User: A phenylalanine on one of the target's helices meets two helices of this minibinder at once. What surrounds it?

The target is an SRPBCC domain-containing protein from Cyanophyceae: MSTLYTEIEINASKQQVWRVLDQKEDWVTWNSFLFDRDSSLPFQVNQMVRLSVWRSPADQDTEFQAIVKVVQPQVCLSWVSEIPGFRGEYWFELQEIGVGRTKYIHREVFSGWLSRIFLPFICEDEKRGMERMARELKEYIEKF

The starting binder is: SVRREIIRLLRRLARRYRRRGDPRLARNVEIVIDFIENNDANEIDINAYLGMLYYVARRRSKRSAREIRRVIRELRRLRRQ

Advisor: That is target F118, in a nonpolar patch with I83, F86, W113, L114 and F121. Binder helices 2 and 3 cover the patch, while helices 3 and 4 reach a polar edge around target D59 to E63. All structures and outcomes here are computed, with no experimental check.

User: Taking the best design so far as the reference, what do N28->E, A48->L, Y55->R and R59->S do?

Advisor: They are expected to reduce affinity sharply, and no reliable pose emerges. In the reference, binder Y55 lies against target R55, F121 and I122 and hydrogen-bonds to D59. Losing that ring may hurt, but four simultaneous changes obscure the cause.

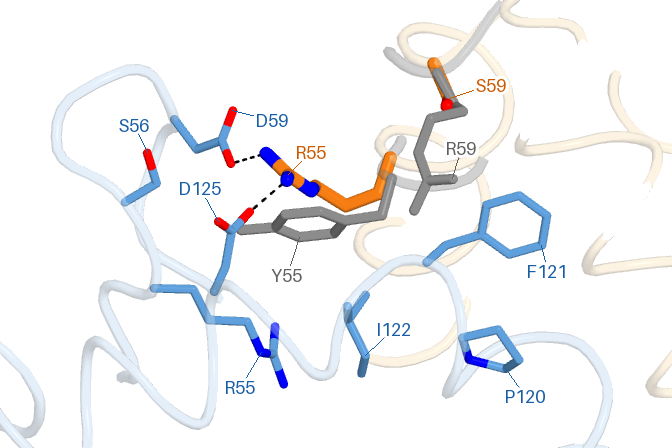
Y55->R and R59->S near target D59 and F121, with old side chains gray, new ones orange and target residues blue. These views use one predicted model apiece and draw its polar contacts as dashes; the text goes by what most predictions agree on, which may be fewer bonds.

User: What about M52->L?

Advisor: Affinity is expected to stay about level. On helix 3, leucine keeps methionine's contacts with target F86 and F118, though it no longer reaches I122.

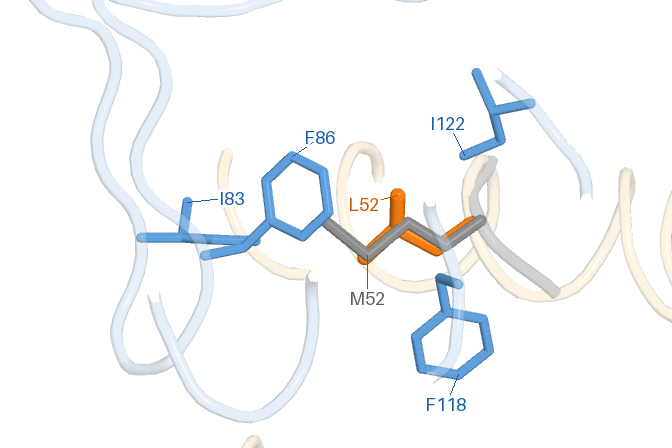
M52->L beside target F86, F118 and I122.

User: And L53->K, Y54->H, R58->D and R76->E?

Advisor: This variant is expected to reduce affinity greatly, leaving its placement uncertain. Binder R58 paired with target D59 and D125, and R76 with D61, so acids there plausibly repel. Lysine also puts charge where leucine touched target F118.

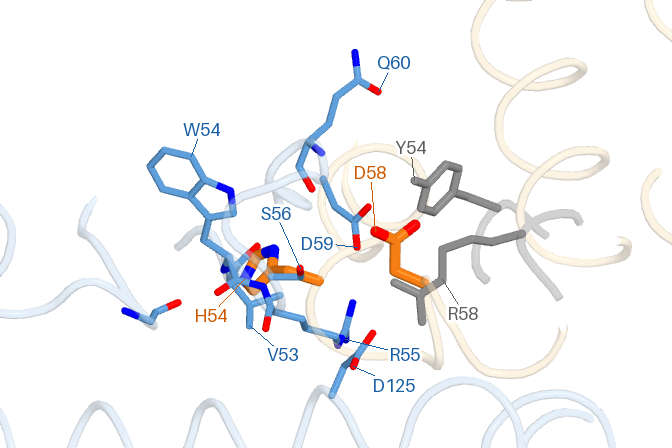
R58->D and Y54->H near target D59 and D125, overlaid on the reference pose.

User: How do D45->E, N47->V, Y54->D and R69->L fare?

Advisor: Little difference in affinity is expected. Glutamate still rests on target I83, while binder positions 54 and 69 let go of target D59 and Q60. Those contacts look dispensable, although new hydrogen bonds elsewhere may compensate.

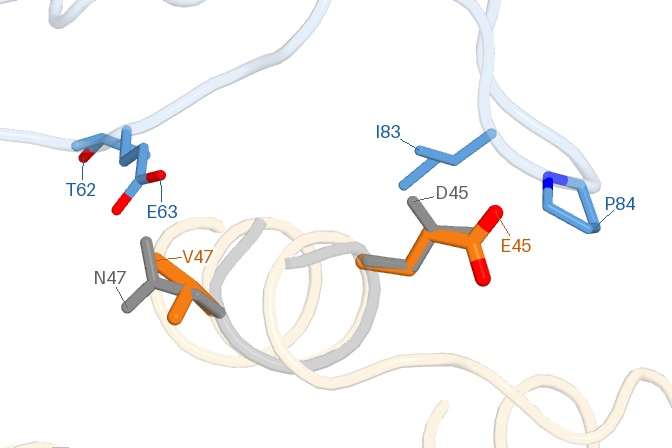
D45->E and N47->V near target I83, T62 and E63.

User: What happens with N28->W, V32->Y, F35->W and Y49->M?

Advisor: Together they are expected to reduce affinity substantially. Binder F35 spanned target P84, G85, W113 and L114, whereas tryptophan keeps only P84. Methionine loses tyrosine's contact with target L114 and its hydrogen bond to the P84 backbone. The extra bulk on helix 2 may also spoil the fit.

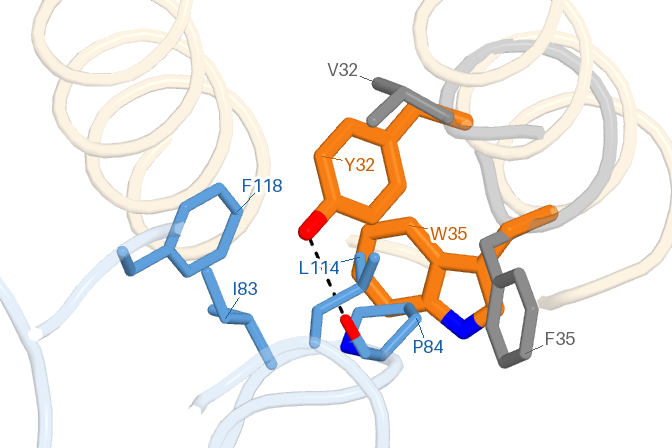
F35->W and V32->Y near target P84, L114 and F118, with the old binder overlaid on the new pose.

User: And F35->A, Y49->I, Y54->R and R69->N?

Advisor: The set is expected to reduce affinity steeply, with no dependable pose. Both binder rings beside target P84 and L114 are gone, which probably leaves that surface poorly covered, though neither change is isolated.

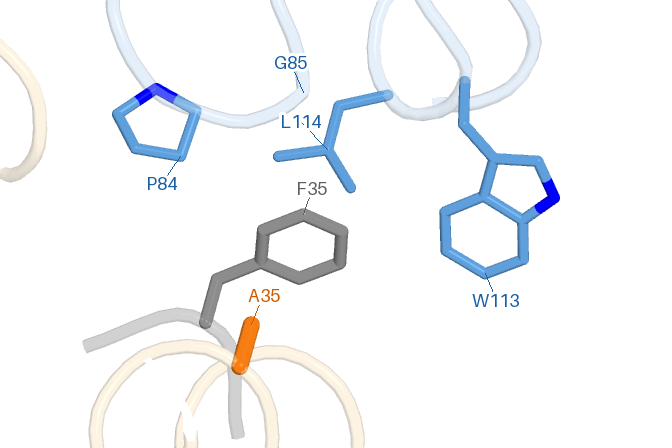
F35->A near target P84 and W113, overlaid on the reference pose.

User: Does R73->Q matter?

Advisor: It is expected to leave affinity essentially unchanged. Either side chain on helix 4 only grazes target Q60.

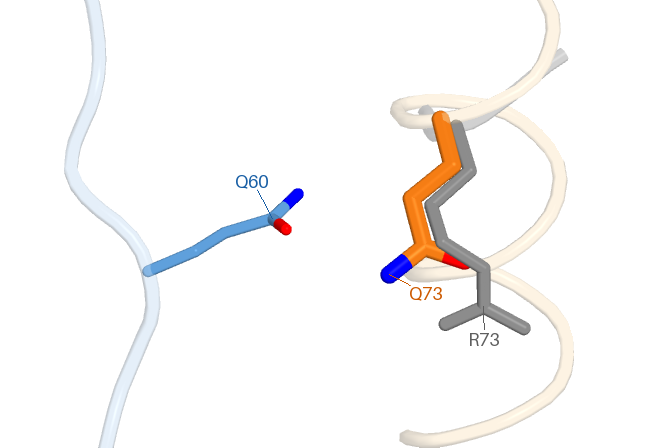
R73->Q beside target Q60.

User: How about R58->K?

Advisor: Similar affinity is expected. Lysine retains the positive charge and both salt bridges, to target D59 and D125.

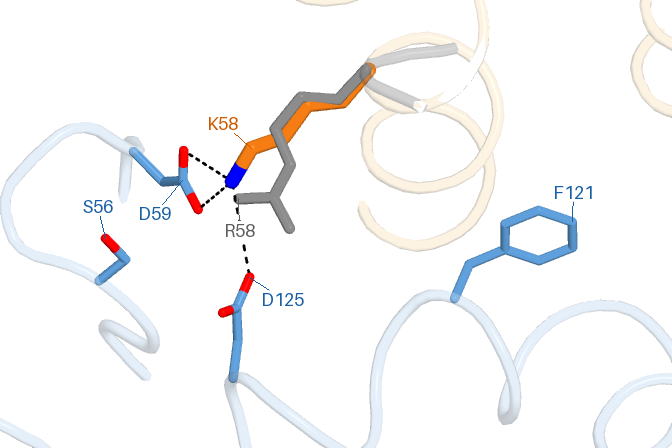
R58->K with target D59 and D125.

User: What does V56->A do?

Advisor: It is expected to enhance affinity, and this variant becomes the reference. Alanine touches target F118 and F121 just as valine did, so the contacts alone don't explain the gain. Perhaps a smaller side chain lets helix 3 settle more comfortably against the two rings.

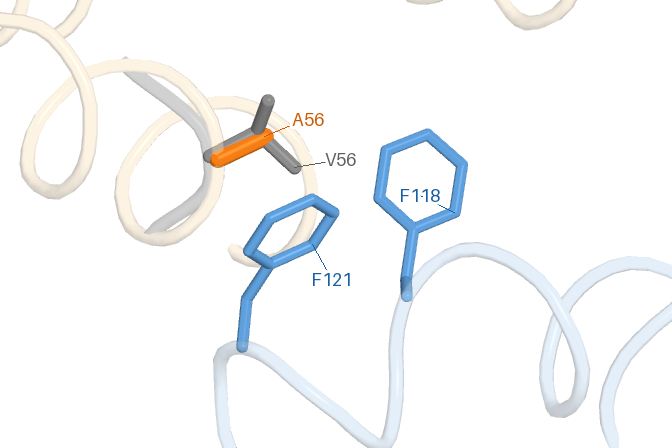
V56->A against target F118 and F121.

User: And R69->Q?

Advisor: Expected affinity hardly moves. Arginine leaned on target Q60, while glutamine just brushes it and A58, suggesting this contact contributes little.

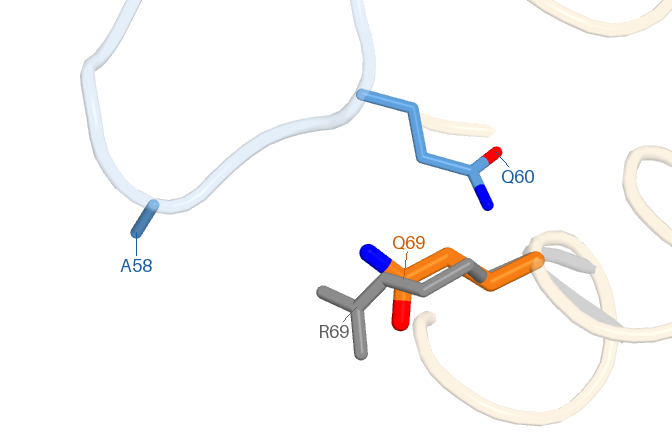
R69->Q near target A58 and Q60.

User: What comes of A56->I?

Advisor: That change is expected to reduce affinity dramatically. Isoleucine still meets target F118 and F121, but binder N28 loses target F118 and binder I31 loses target I117. The branched side chain may act as a wedge, lifting helix 2 away.

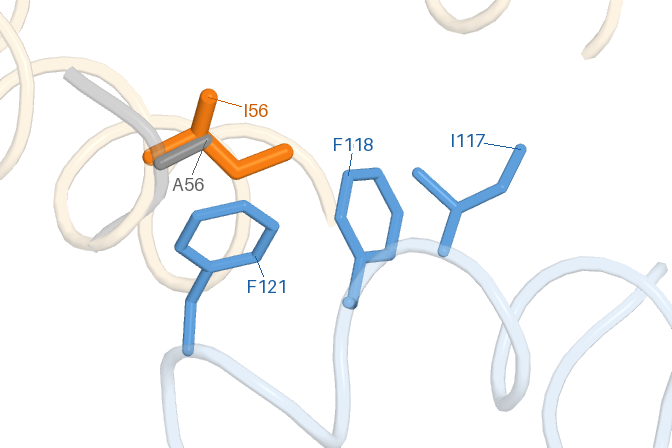
A56->I among target I117, F118 and F121.

User: What about F35->V, Y49->V, R58->L and R59->Y?

Advisor: They are expected to reduce affinity heavily, and the binder finds no convincing position. Valines probably cannot fill the space of the rings near target P84, and leucine cannot form salt bridges with target D59 and D125. Their separate costs are unknown.

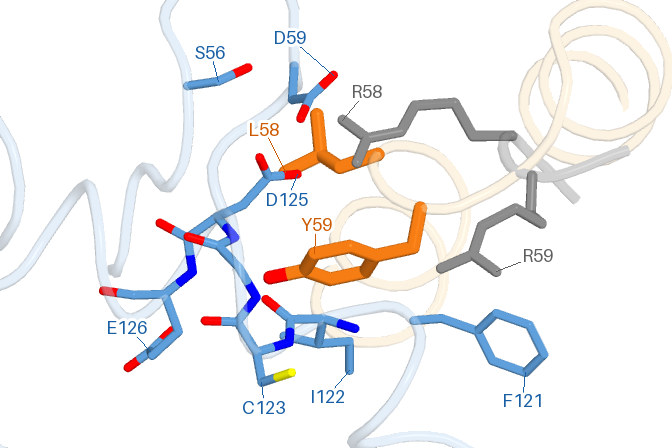
R59->Y and R58->L near target D59, F121 and D125, overlaid on the reference pose.

User: And N39->Y, N47->V, R73->D and R76->A?

Advisor: No appreciable shift in affinity is expected. Tyrosine keeps the contact with target P84. Valine gives up a hydrogen bond to the target E63 backbone, and alanine drops both links to target D61, so these polar contacts appear optional.

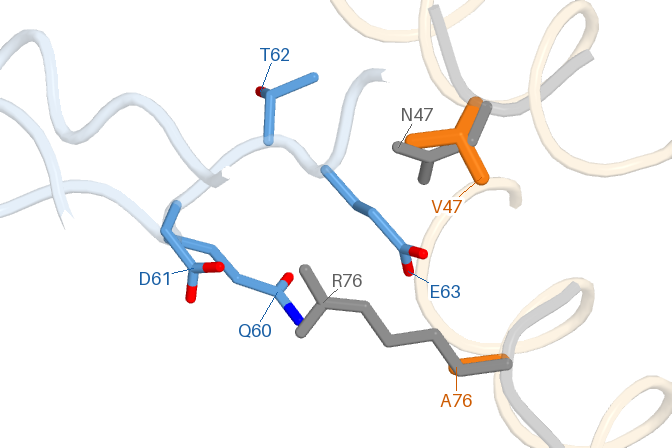
N47->V and R76->A along target Q60 to E63.

User: How do F35->M, N39->Y, L53->W and A56->Y compare?

Advisor: This combination is expected to reduce affinity by a wide margin. Methionine misses target G85 and L114. Tryptophan adds target I117, but binder N28, V32 and position 56 all lose target F118. Crowding around that ring is a plausible cause.

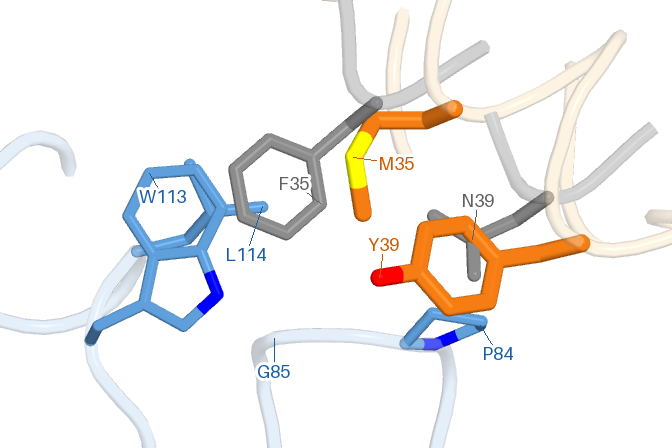
F35->M and N39->Y near target P84, W113 and L114.

User: And A56->K?

Advisor: Lysine is expected to reduce affinity, though less than isoleucine. It still contacts target F118 and F121, while binder I31 loses target I117. Its flexible chain may escape some of the crowding that a branched one cannot.

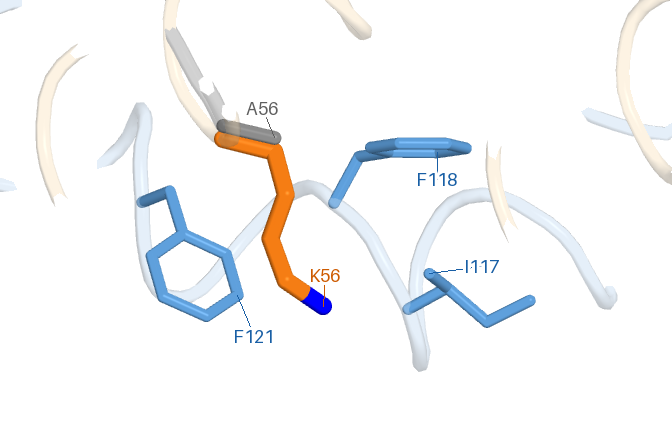
A56->K among target I117, F118 and F121.

User: What does R69->K do?

Advisor: Affinity is expected to hold steady. Lysine, also long and positive, rests on target Q60 as arginine did.

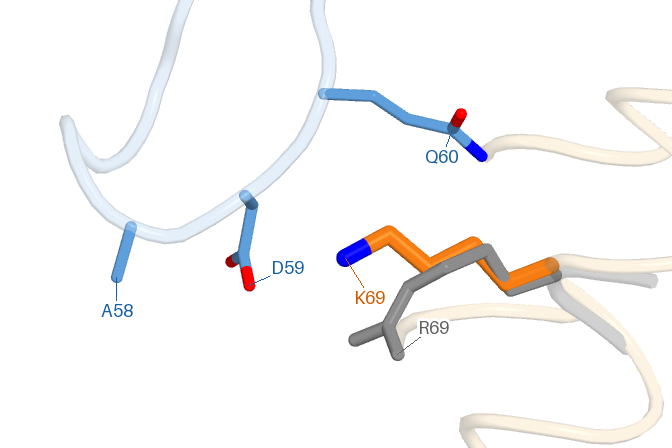
R69->K beside target Q60.

User: What about I44->A, R58->L, R69->N and R73->M?

Advisor: Overall, comparable affinity is expected. Alanine loses most of isoleucine's contact with target F64 and Q65, while asparagine hydrogen-bonds to target Q60. Leucine forfeits both salt bridges, but binder R59 now pairs with target D125, possibly making up for them.

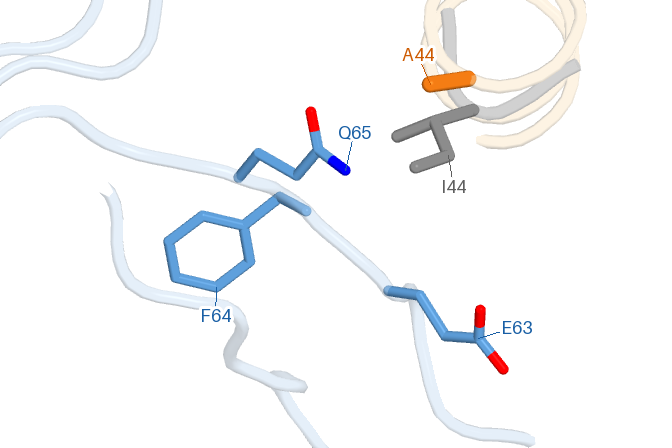
I44->A near target F64 and Q65.

User: And N47->V, G51->D, R58->K and R69->Q?

Advisor: These are expected to enhance affinity, and the variant becomes the reference. Glycine scarcely reached target T62, whereas aspartate hydrogen-bonds to it and forms a salt bridge with target R55. Lysine keeps both its acidic partners, and glutamine hydrogen-bonds to target Q60. G51->D is the likeliest contributor, since the other three appeared in neutral variants, but it is never tested alone.

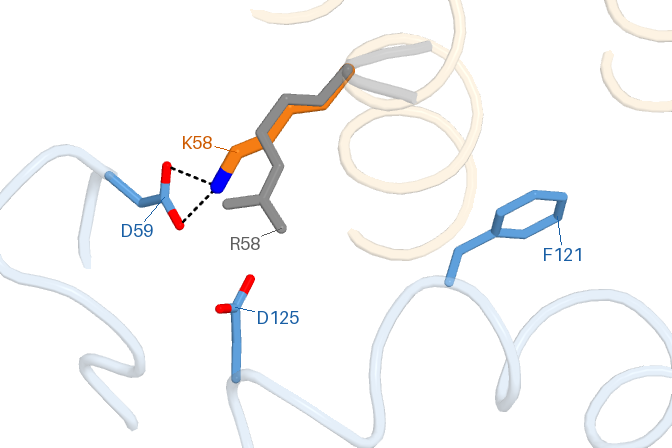
R58->K near target D59, F121 and D125.

User: Which design comes out best overall?

Advisor: This one, which carries N47->V, G51->D, V56->A, R58->K and R69->Q, has a confidently modelled interface and is expected to bind more tightly than the start: SVRREIIRLLRRLARRYRRRGDPRLARNVEIVIDFIENNDANEIDIVAYLDMLYYAAKRRSKRSAREIQRVIRELRRLRRQ

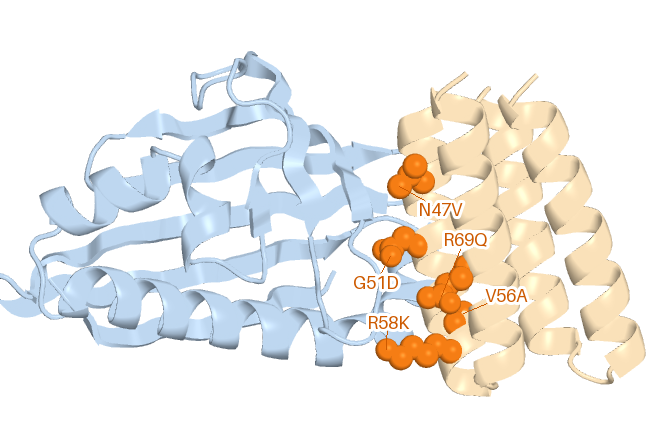
The final complex, target pale blue and binder pale orange, with changed side chains as orange spheres.

User: So what does this target want from a binder?

Advisor: The predictions favor close nonpolar packing around target F118 and F121, with alanine at binder position 56, methionine or leucine at 52, and V32 and L53 retained. They also favor keeping the binder's aromatic F35 and Y49 by target P84 and L114, and Y55 by F121, although that evidence comes only from combined changes.

At the polar edge, they favor an aspartate at binder 51 facing target R55 and T62, and tolerate either arginine or lysine at 58, facing target D59 and D125. Binder positions 47, 69 and 73 are permissive. The clearest thing to avoid is bulk at 56, followed less certainly by larger rings crowding target F118 and by acids facing the target's aspartates.